# Side-chain requirements of a minibinder against a Streptomyces tautomerase

The target was a Streptomyces tautomerase, or possibly one domain of it: MPFVRIDAHGTDSDRLDALGRAVHQALVETLGIPPGDRFTVLTGHDGTRSALRWGDYPGIHRDEGIVFVGITLRSGRTTERKQALYRRVAELAESYAGTEPRNVFVTLTENACADWSLGHGLAQYVS

The starting design was a 65-residue helical minibinder: MSRKERLREYVRENFREYVEYLKENGSDSSDKIDILLEYFLDYAGGNSEDAEIVREVFEEEMAKQ

A model of the two together, with the target as the first chain:
Amino acid sequence: MPFVRIDAHGTDSDRLDALGRAVHQALVETLGIPPGDRFTVLTGHDGTRSALRWGDYPGIHRDEGIVFVGITLRSGRTTERKQALYRRVAELAESYAGTEPRNVFVTLTENACADWSLGHGLAQYVS
Amino acid sequence: MSRKERLREYVRENFREYVEYLKENGSDSSDKIDILLEYFLDYAGGNSEDAEIVREVFEEEMAKQ
Repeated sequence: MPFVRIDAHGTDSDRLDALGRAVHQALVETLGIPPGDRFTVLTGHDGTRSALRWGDYPGIHRDEGIVFVGITLRSGRTTERKQALYRRVAELAESYAGTEPRNVFVTLTENACADWSLGHGLAQYVS
Repeated sequence: MSRKERLREYVRENFREYVEYLKENGSDSSDKIDILLEYFLDYAGGNSEDAEIVREVFEEEMAKQ
């Protein structure tokens, strides 16, 4: 079960929801995540008390359309599956939300079964 | 219900939900069933009996396609 954080400019809930759907669908398709396992935080930044910052490394010219996608999941996925995930996130973000692929910034953080408490203060993945 | 019967139900329900989700979102499920199988074989955690249950459920559900 992955945990997703998405940060983008603007407060349009329809666009934020489209980004959320894009990432979830990519996870379902490329990693076999059960469709009901959707845990996502969507944050729009209007520039008042928060901001996004980006650079050009490694020669990618991003702009105000920047979308940061943080995905946390248990370790064990292959490089090939991760690469498919990144491609699919960019494709669906463009299709559903109009985000240009150059603006889709994804990090994936892997952890162990013991690093999750899904509720009740229990570690449900520890048997 | 036994642990093995709970596993069968869990795998079967998730298989059906997965296929339905892909249909609803315009995706072809035929090349993605192997991805779902990988997920559930990992869920079985190397337990040979559980892996056999997963494969049996997949065969049953694939036959209904």

The site centred on a helical stretch of the target, His24 to Leu31, and the following loop, Gly32 to Asp37, with target Arg74, Arg77, Arg81 and Arg88 nearby. The binder faced it with its first two helices and their connecting loop. All structures and binding effects described here, however plausible, were computed rather than measured.

## 1. Lys32Phe

Lys32Phe ranked far worse than the starting design, which remained the running best. In binder helix 2, the lysine had rested against target Glu29. Losing a positive charge beside that carboxylate may have mattered, but the variant could not be placed reliably on the target, leaving the cause uncertain.

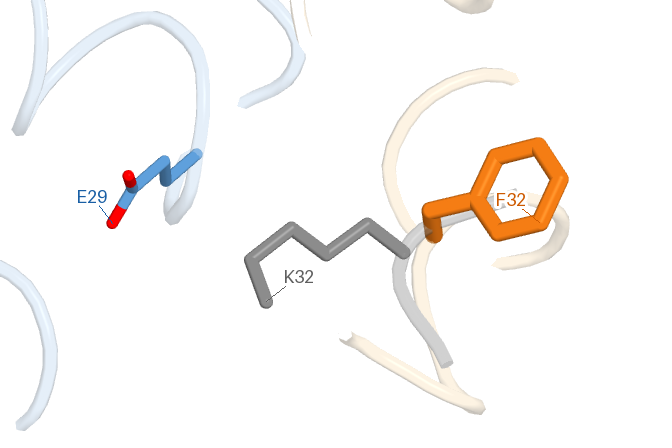
Lys32Phe beside target Glu29, with the old side chain in gray, the new one in orange and target residues in blue. Here and below, any dashes link polar atoms that lie close in one sampled model; a bond that most other predictions lack is treated as absent in the text.

## 2. Leu36His

Leu36His was computed to be favorable and became the running best. The leucine, also in helix 2, had only grazed target Gly32, whereas histidine formed a hydrogen bond to its backbone. Glycine leaves its main chain accessible, which probably suited a polar partner.

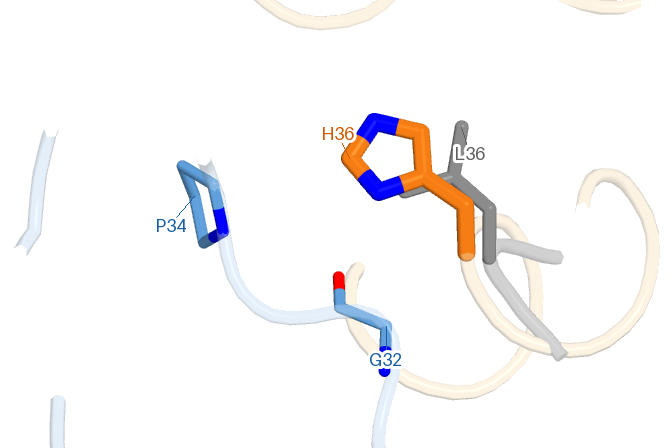
Leu36His with target Gly32 and Pro34.

## 3. Tyr21Phe

Tyr21Phe left the ranking essentially unchanged and was not kept. From binder helix 1, either ring lay against target His24, Gln25, Val28 and Pro35, suggesting that the hydroxyl contributed little.

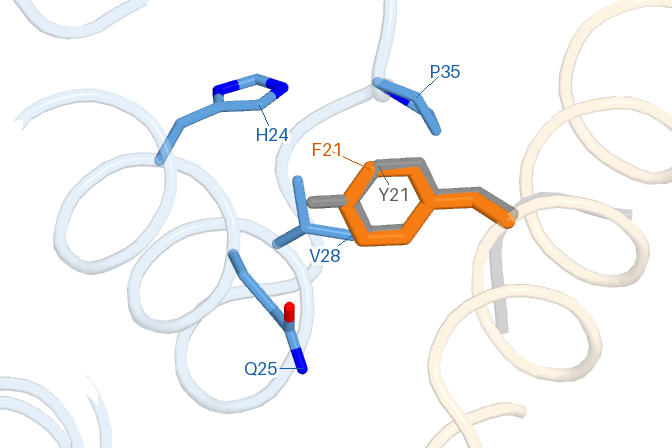
Tyr21Phe with target His24, Gln25, Val28 and Pro35.

## 4. Ser27Arg

The predicted effect of Ser27Arg was negative, and serine stayed. This binder loop residue exchanged a hydrogen bond to target Glu29 for a salt bridge, but also brought a positive charge near target Arg88. In this background, repulsion may have outweighed the new pairing.

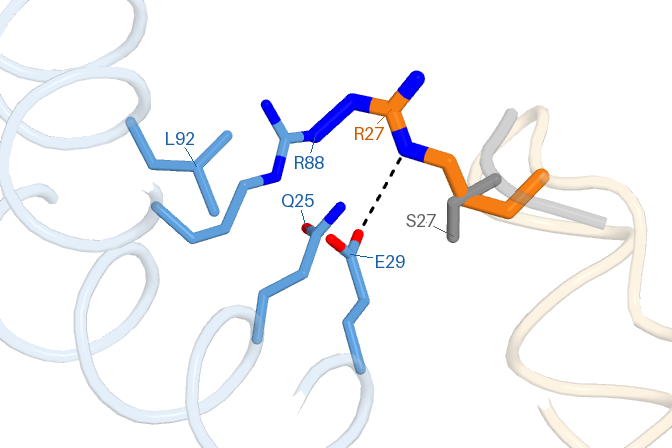
Ser27Arg with target Gln25, Glu29, Arg88 and Leu92.

## 5. Ser27Ile + His36Pro

Ser27Ile + His36Pro ranked far worse and was discarded. Isoleucine touched target Gln25 and Glu29 without serine's hydrogen bond, while proline gave up the bond to target Gly32. Elsewhere, binder Tyr18 lost its bond to the backbone of target Val28. Proline may have distorted helix 2 and shifted the interface, although the two mutations were not separated.

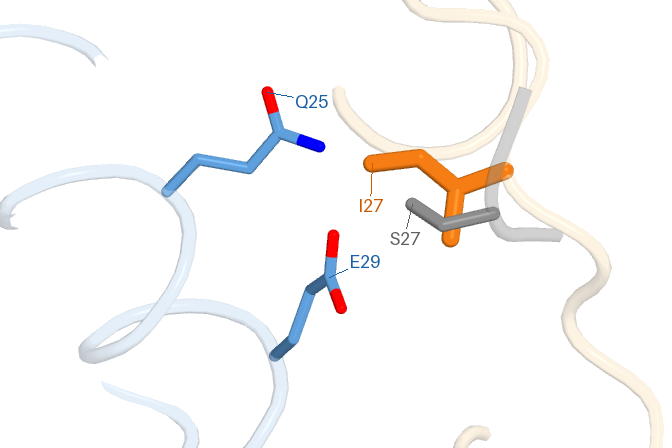
Ser27Ile with target Gln25 and Glu29.

## 6. Glu38Ile + Tyr39His

Glu38Ile + Tyr39His was computed to be strongly unfavorable and was dropped. In helix 2, Glu38 had formed a salt bridge with target Arg81, and Tyr39 had covered target Gly32, Ile33 and Pro34. No dependable model of the complex emerged, and the lost charge, the smaller ring or both could have been responsible.

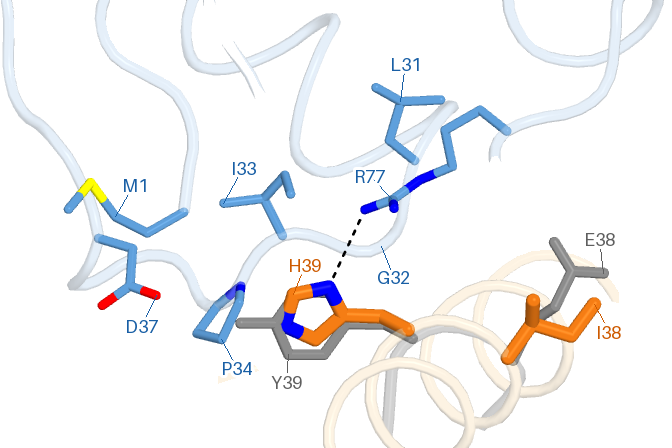
Glu38Ile + Tyr39His with target residues including Gly32, Ile33, Pro34 and Arg77.

## 7. Glu17Ala + Tyr21Phe + Asn25Val

Glu17Ala + Tyr21Phe + Asn25Val was expected to be a stronger binder, and all three helix 1 mutations were carried forward. The contacts did not explain the gain. Binder residue 17 still brushed target Pro35, residue 21 kept its partners and residue 25 still met target Gln25, while binder Asp42 lost a salt bridge to target Arg74. Since Tyr21Phe alone had been neutral, the other two mutations or the combination probably mattered.

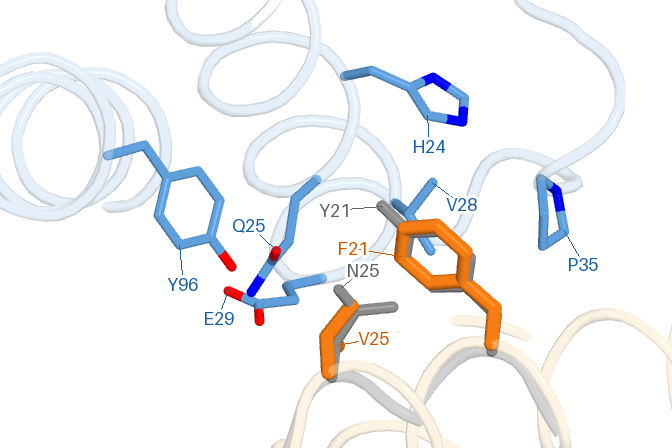
Tyr21Phe + Asn25Val with target residues including His24, Gln25, Val28 and Pro35.

## 8. Lys4Arg + Tyr18Ser

Lys4Arg + Tyr18Ser ranked worse and was not retained. Both positions lay in helix 1, where residue 4 made no lasting target contact in either form. Tyr18 had hydrogen-bonded to the backbone of target Val28 and lain against target Val28, Gly32 and Pro35. Serine reached only Pro35, making it the likelier cause.

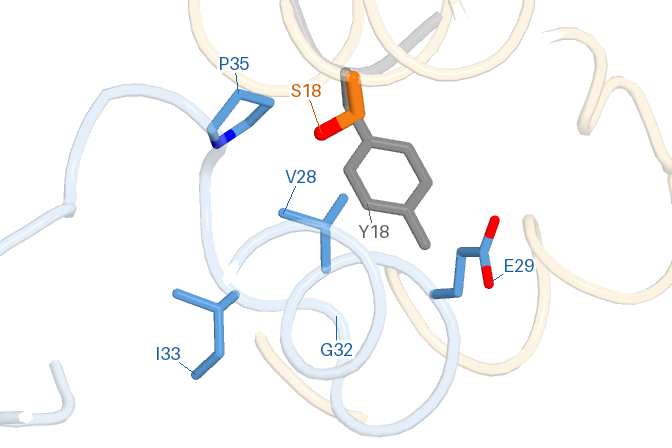
Tyr18Ser with target residues including Val28, Gly32 and Pro35.

## 9. Tyr18Arg + Phe21Ile

For Tyr18Arg + Phe21Ile, the predicted effect was strongly negative, and the running best stood. The pair removed both binder rings that had met target Val28 and Pro35. The variant had no trustworthy placement, so loss of this aromatic patch remained an inferred explanation.

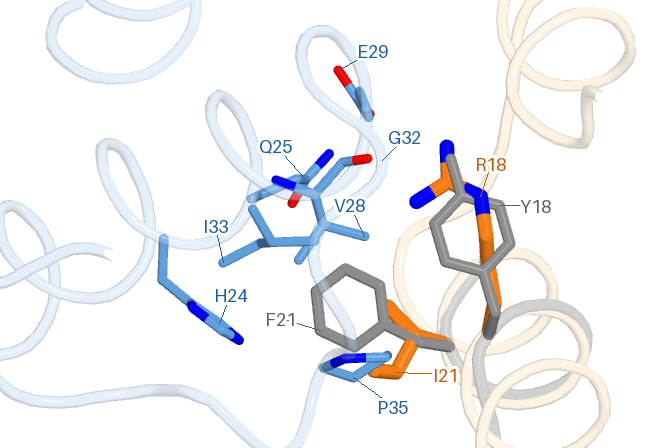
Tyr18Arg + Phe21Ile laid onto the earlier design's pose, with target residues including His24, Val28, Gly32 and Pro35.

## 10. Tyr18Ser

Tyr18Ser alone was expected to be a weaker binder and was set aside. Serine again lost the hydrogen bond and kept only target Pro35 as a partner. Added contact between binder His36 and target Gly32 evidently did not compensate. This mutation was therefore sufficient to account for the decline in round 8.

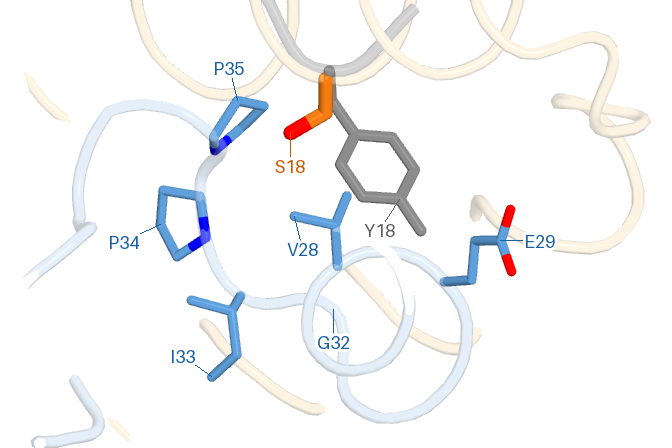
Tyr18Ser with target Val28, Glu29 and Gly32 through Pro35.

## 11. Ser27Arg + Lys32Phe

Ser27Arg + Lys32Phe ranked better and became the running best, although each mutation alone had been unfavorable. Arg27 again replaced serine's hydrogen bond with a salt bridge to target Glu29, still near target Arg88, and Phe32 took over lysine's contact with Glu29. Together they may have relocated a positive charge beside Glu29, where the single mutations had removed or doubled it. The background had also changed since those rounds, however, and could have contributed.

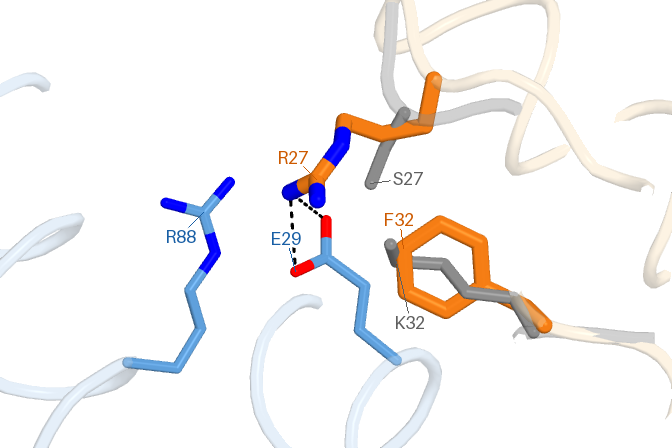
Ser27Arg + Lys32Phe with target Glu29 and Arg88.

## 12. Asn14Glu + Ile35Val

Asn14Glu + Ile35Val was computed to be unfavorable and was rejected. In helix 1, asparagine had rested on target Pro34, whereas glutamate only skimmed Pro34 and Pro35. In helix 2, valine kept isoleucine's contacts with target Leu31 and Arg81 and added target Thr30 and Gly32. A wider set of neighbours thus did not ensure a gain, though neither mutation could be blamed individually.

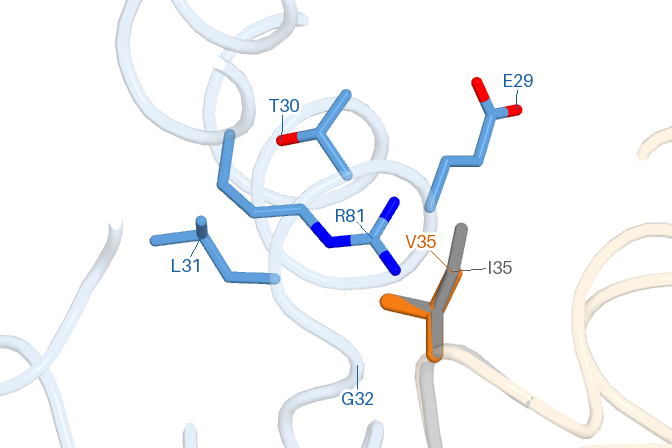
Ile35Val with target Glu29 through Gly32 and Arg81.

## 13. Ala51Glu + Glu59Ala

The predicted effect of Ala51Glu + Glu59Ala was roughly neutral, and the running best was unchanged. Neither position, both in binder helix 3, engaged the target consistently before or after mutation.

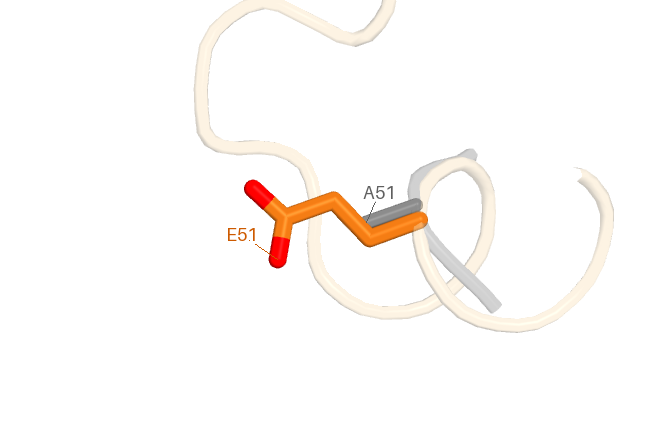
Ala51Glu, with no target residue close enough to be drawn.

## 14. Asn14Glu + Tyr18Ser + Ile33Tyr

Asn14Glu + Tyr18Ser + Ile33Tyr ranked worse and was not adopted. Glu14 loosened the contact with target Pro34, Ser18 retained only target Pro35, and binder His36 touched target Gly32 without its hydrogen bond. Binder residue 33, in helix 2, had no stable target partner either way. Tyr18Ser, already unfavorable alone, plausibly contributed.

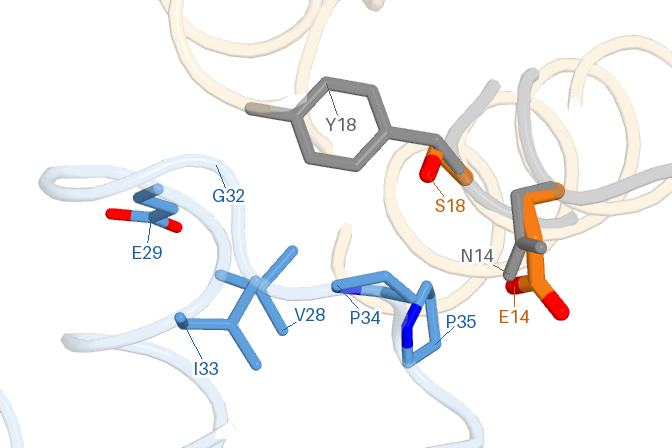
Asn14Glu + Tyr18Ser with target residues including Val28, Gly32, Pro34 and Pro35.

## 15. Tyr10Glu + Tyr18Phe

With Tyr10Glu + Tyr18Phe, the design was expected to be a weaker binder, so both helix 1 tyrosines stayed. Phe18 preserved the ring contacts but could not hydrogen-bond to target Val28, suggesting a role for the hydroxyl. Tyr10Glu confounded that reading, because it removed a marginal contact with target Asp37 and added a negative charge.

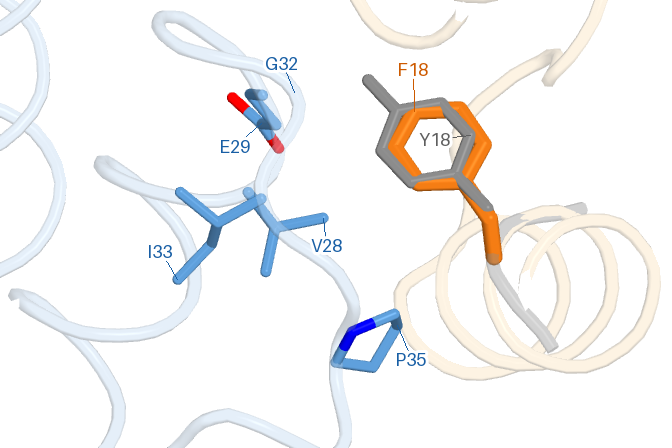
Tyr18Phe with target residues including Val28, Gly32 and Pro35.

## 16. Arg27Lys + Phe32Gln + Tyr39Arg

Arg27Lys + Phe32Gln + Tyr39Arg was computed to be highly unfavorable and was discarded. Lys27 reproduced arginine's contacts, but Gln32 scarcely reached target Glu29. Arg39 gained a salt bridge with target Asp37 while losing target Ile33 and Pro34 and approaching the like-charged target Arg74. Lost aromatic packing and added repulsion may together have outweighed the new ion pair.

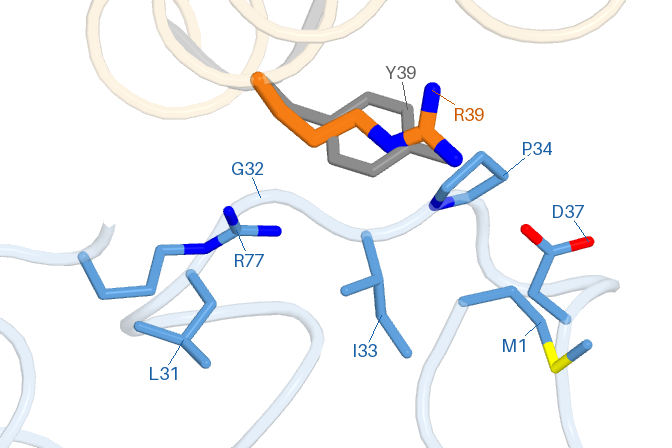
Tyr39Arg with target residues including Gly32, Ile33, Pro34 and Asp37.

## The final design and what the target favored

The best design came from round 11 and carried Glu17Ala + Tyr21Phe + Asn25Val + Ser27Arg + Lys32Phe + Leu36His: MSRKERLREYVRENFRAYVEFLKEVGRDSSDFIDIHLEYFLDYAGGNSEDAEIVREVFEEEMAKQ

It ranked far better than the start, and its interface was predicted with confidence.

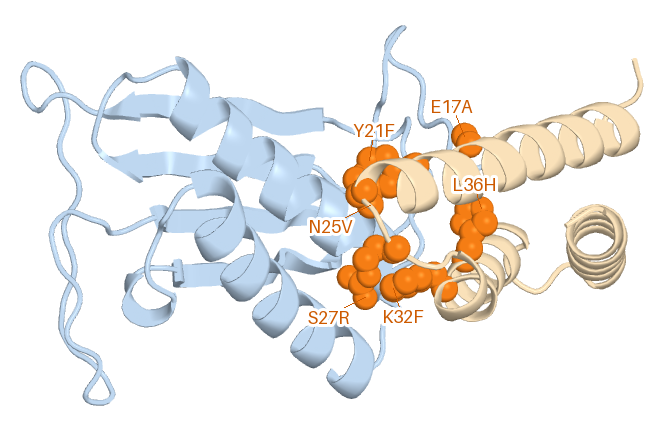
The final complex, with the target in pale blue, the binder in pale orange and side chains that differ from the start as orange spheres.

The predictions favored aromatic side chains over the target's helix end and loop: tyrosine at binder position 18, phenylalanine or tyrosine at 21, and tyrosine at 39. They also favored hydrogen bonds to the target backbone, from Tyr18 to Val28 and from His36 to Gly32. Beside target Glu29, binder Arg27 and Phe32 were favored as a pair.

Around this core, binder Asn14 met target Pro34, Val25 met target Gln25, and Ile35 met target Leu31 and Arg81. In the final model, acidic Glu38 and Asp42 paired with target Arg81 and Arg74, respectively, although none of these surrounding positions was tested alone.

The predictions disfavored serine at binder position 18, as well as combinations that put proline in helix 2 or replaced interface rings with charged or smaller side chains. A new salt bridge did not by itself ensure a better ranking, particularly where a positive charge approached one of the target's arginines.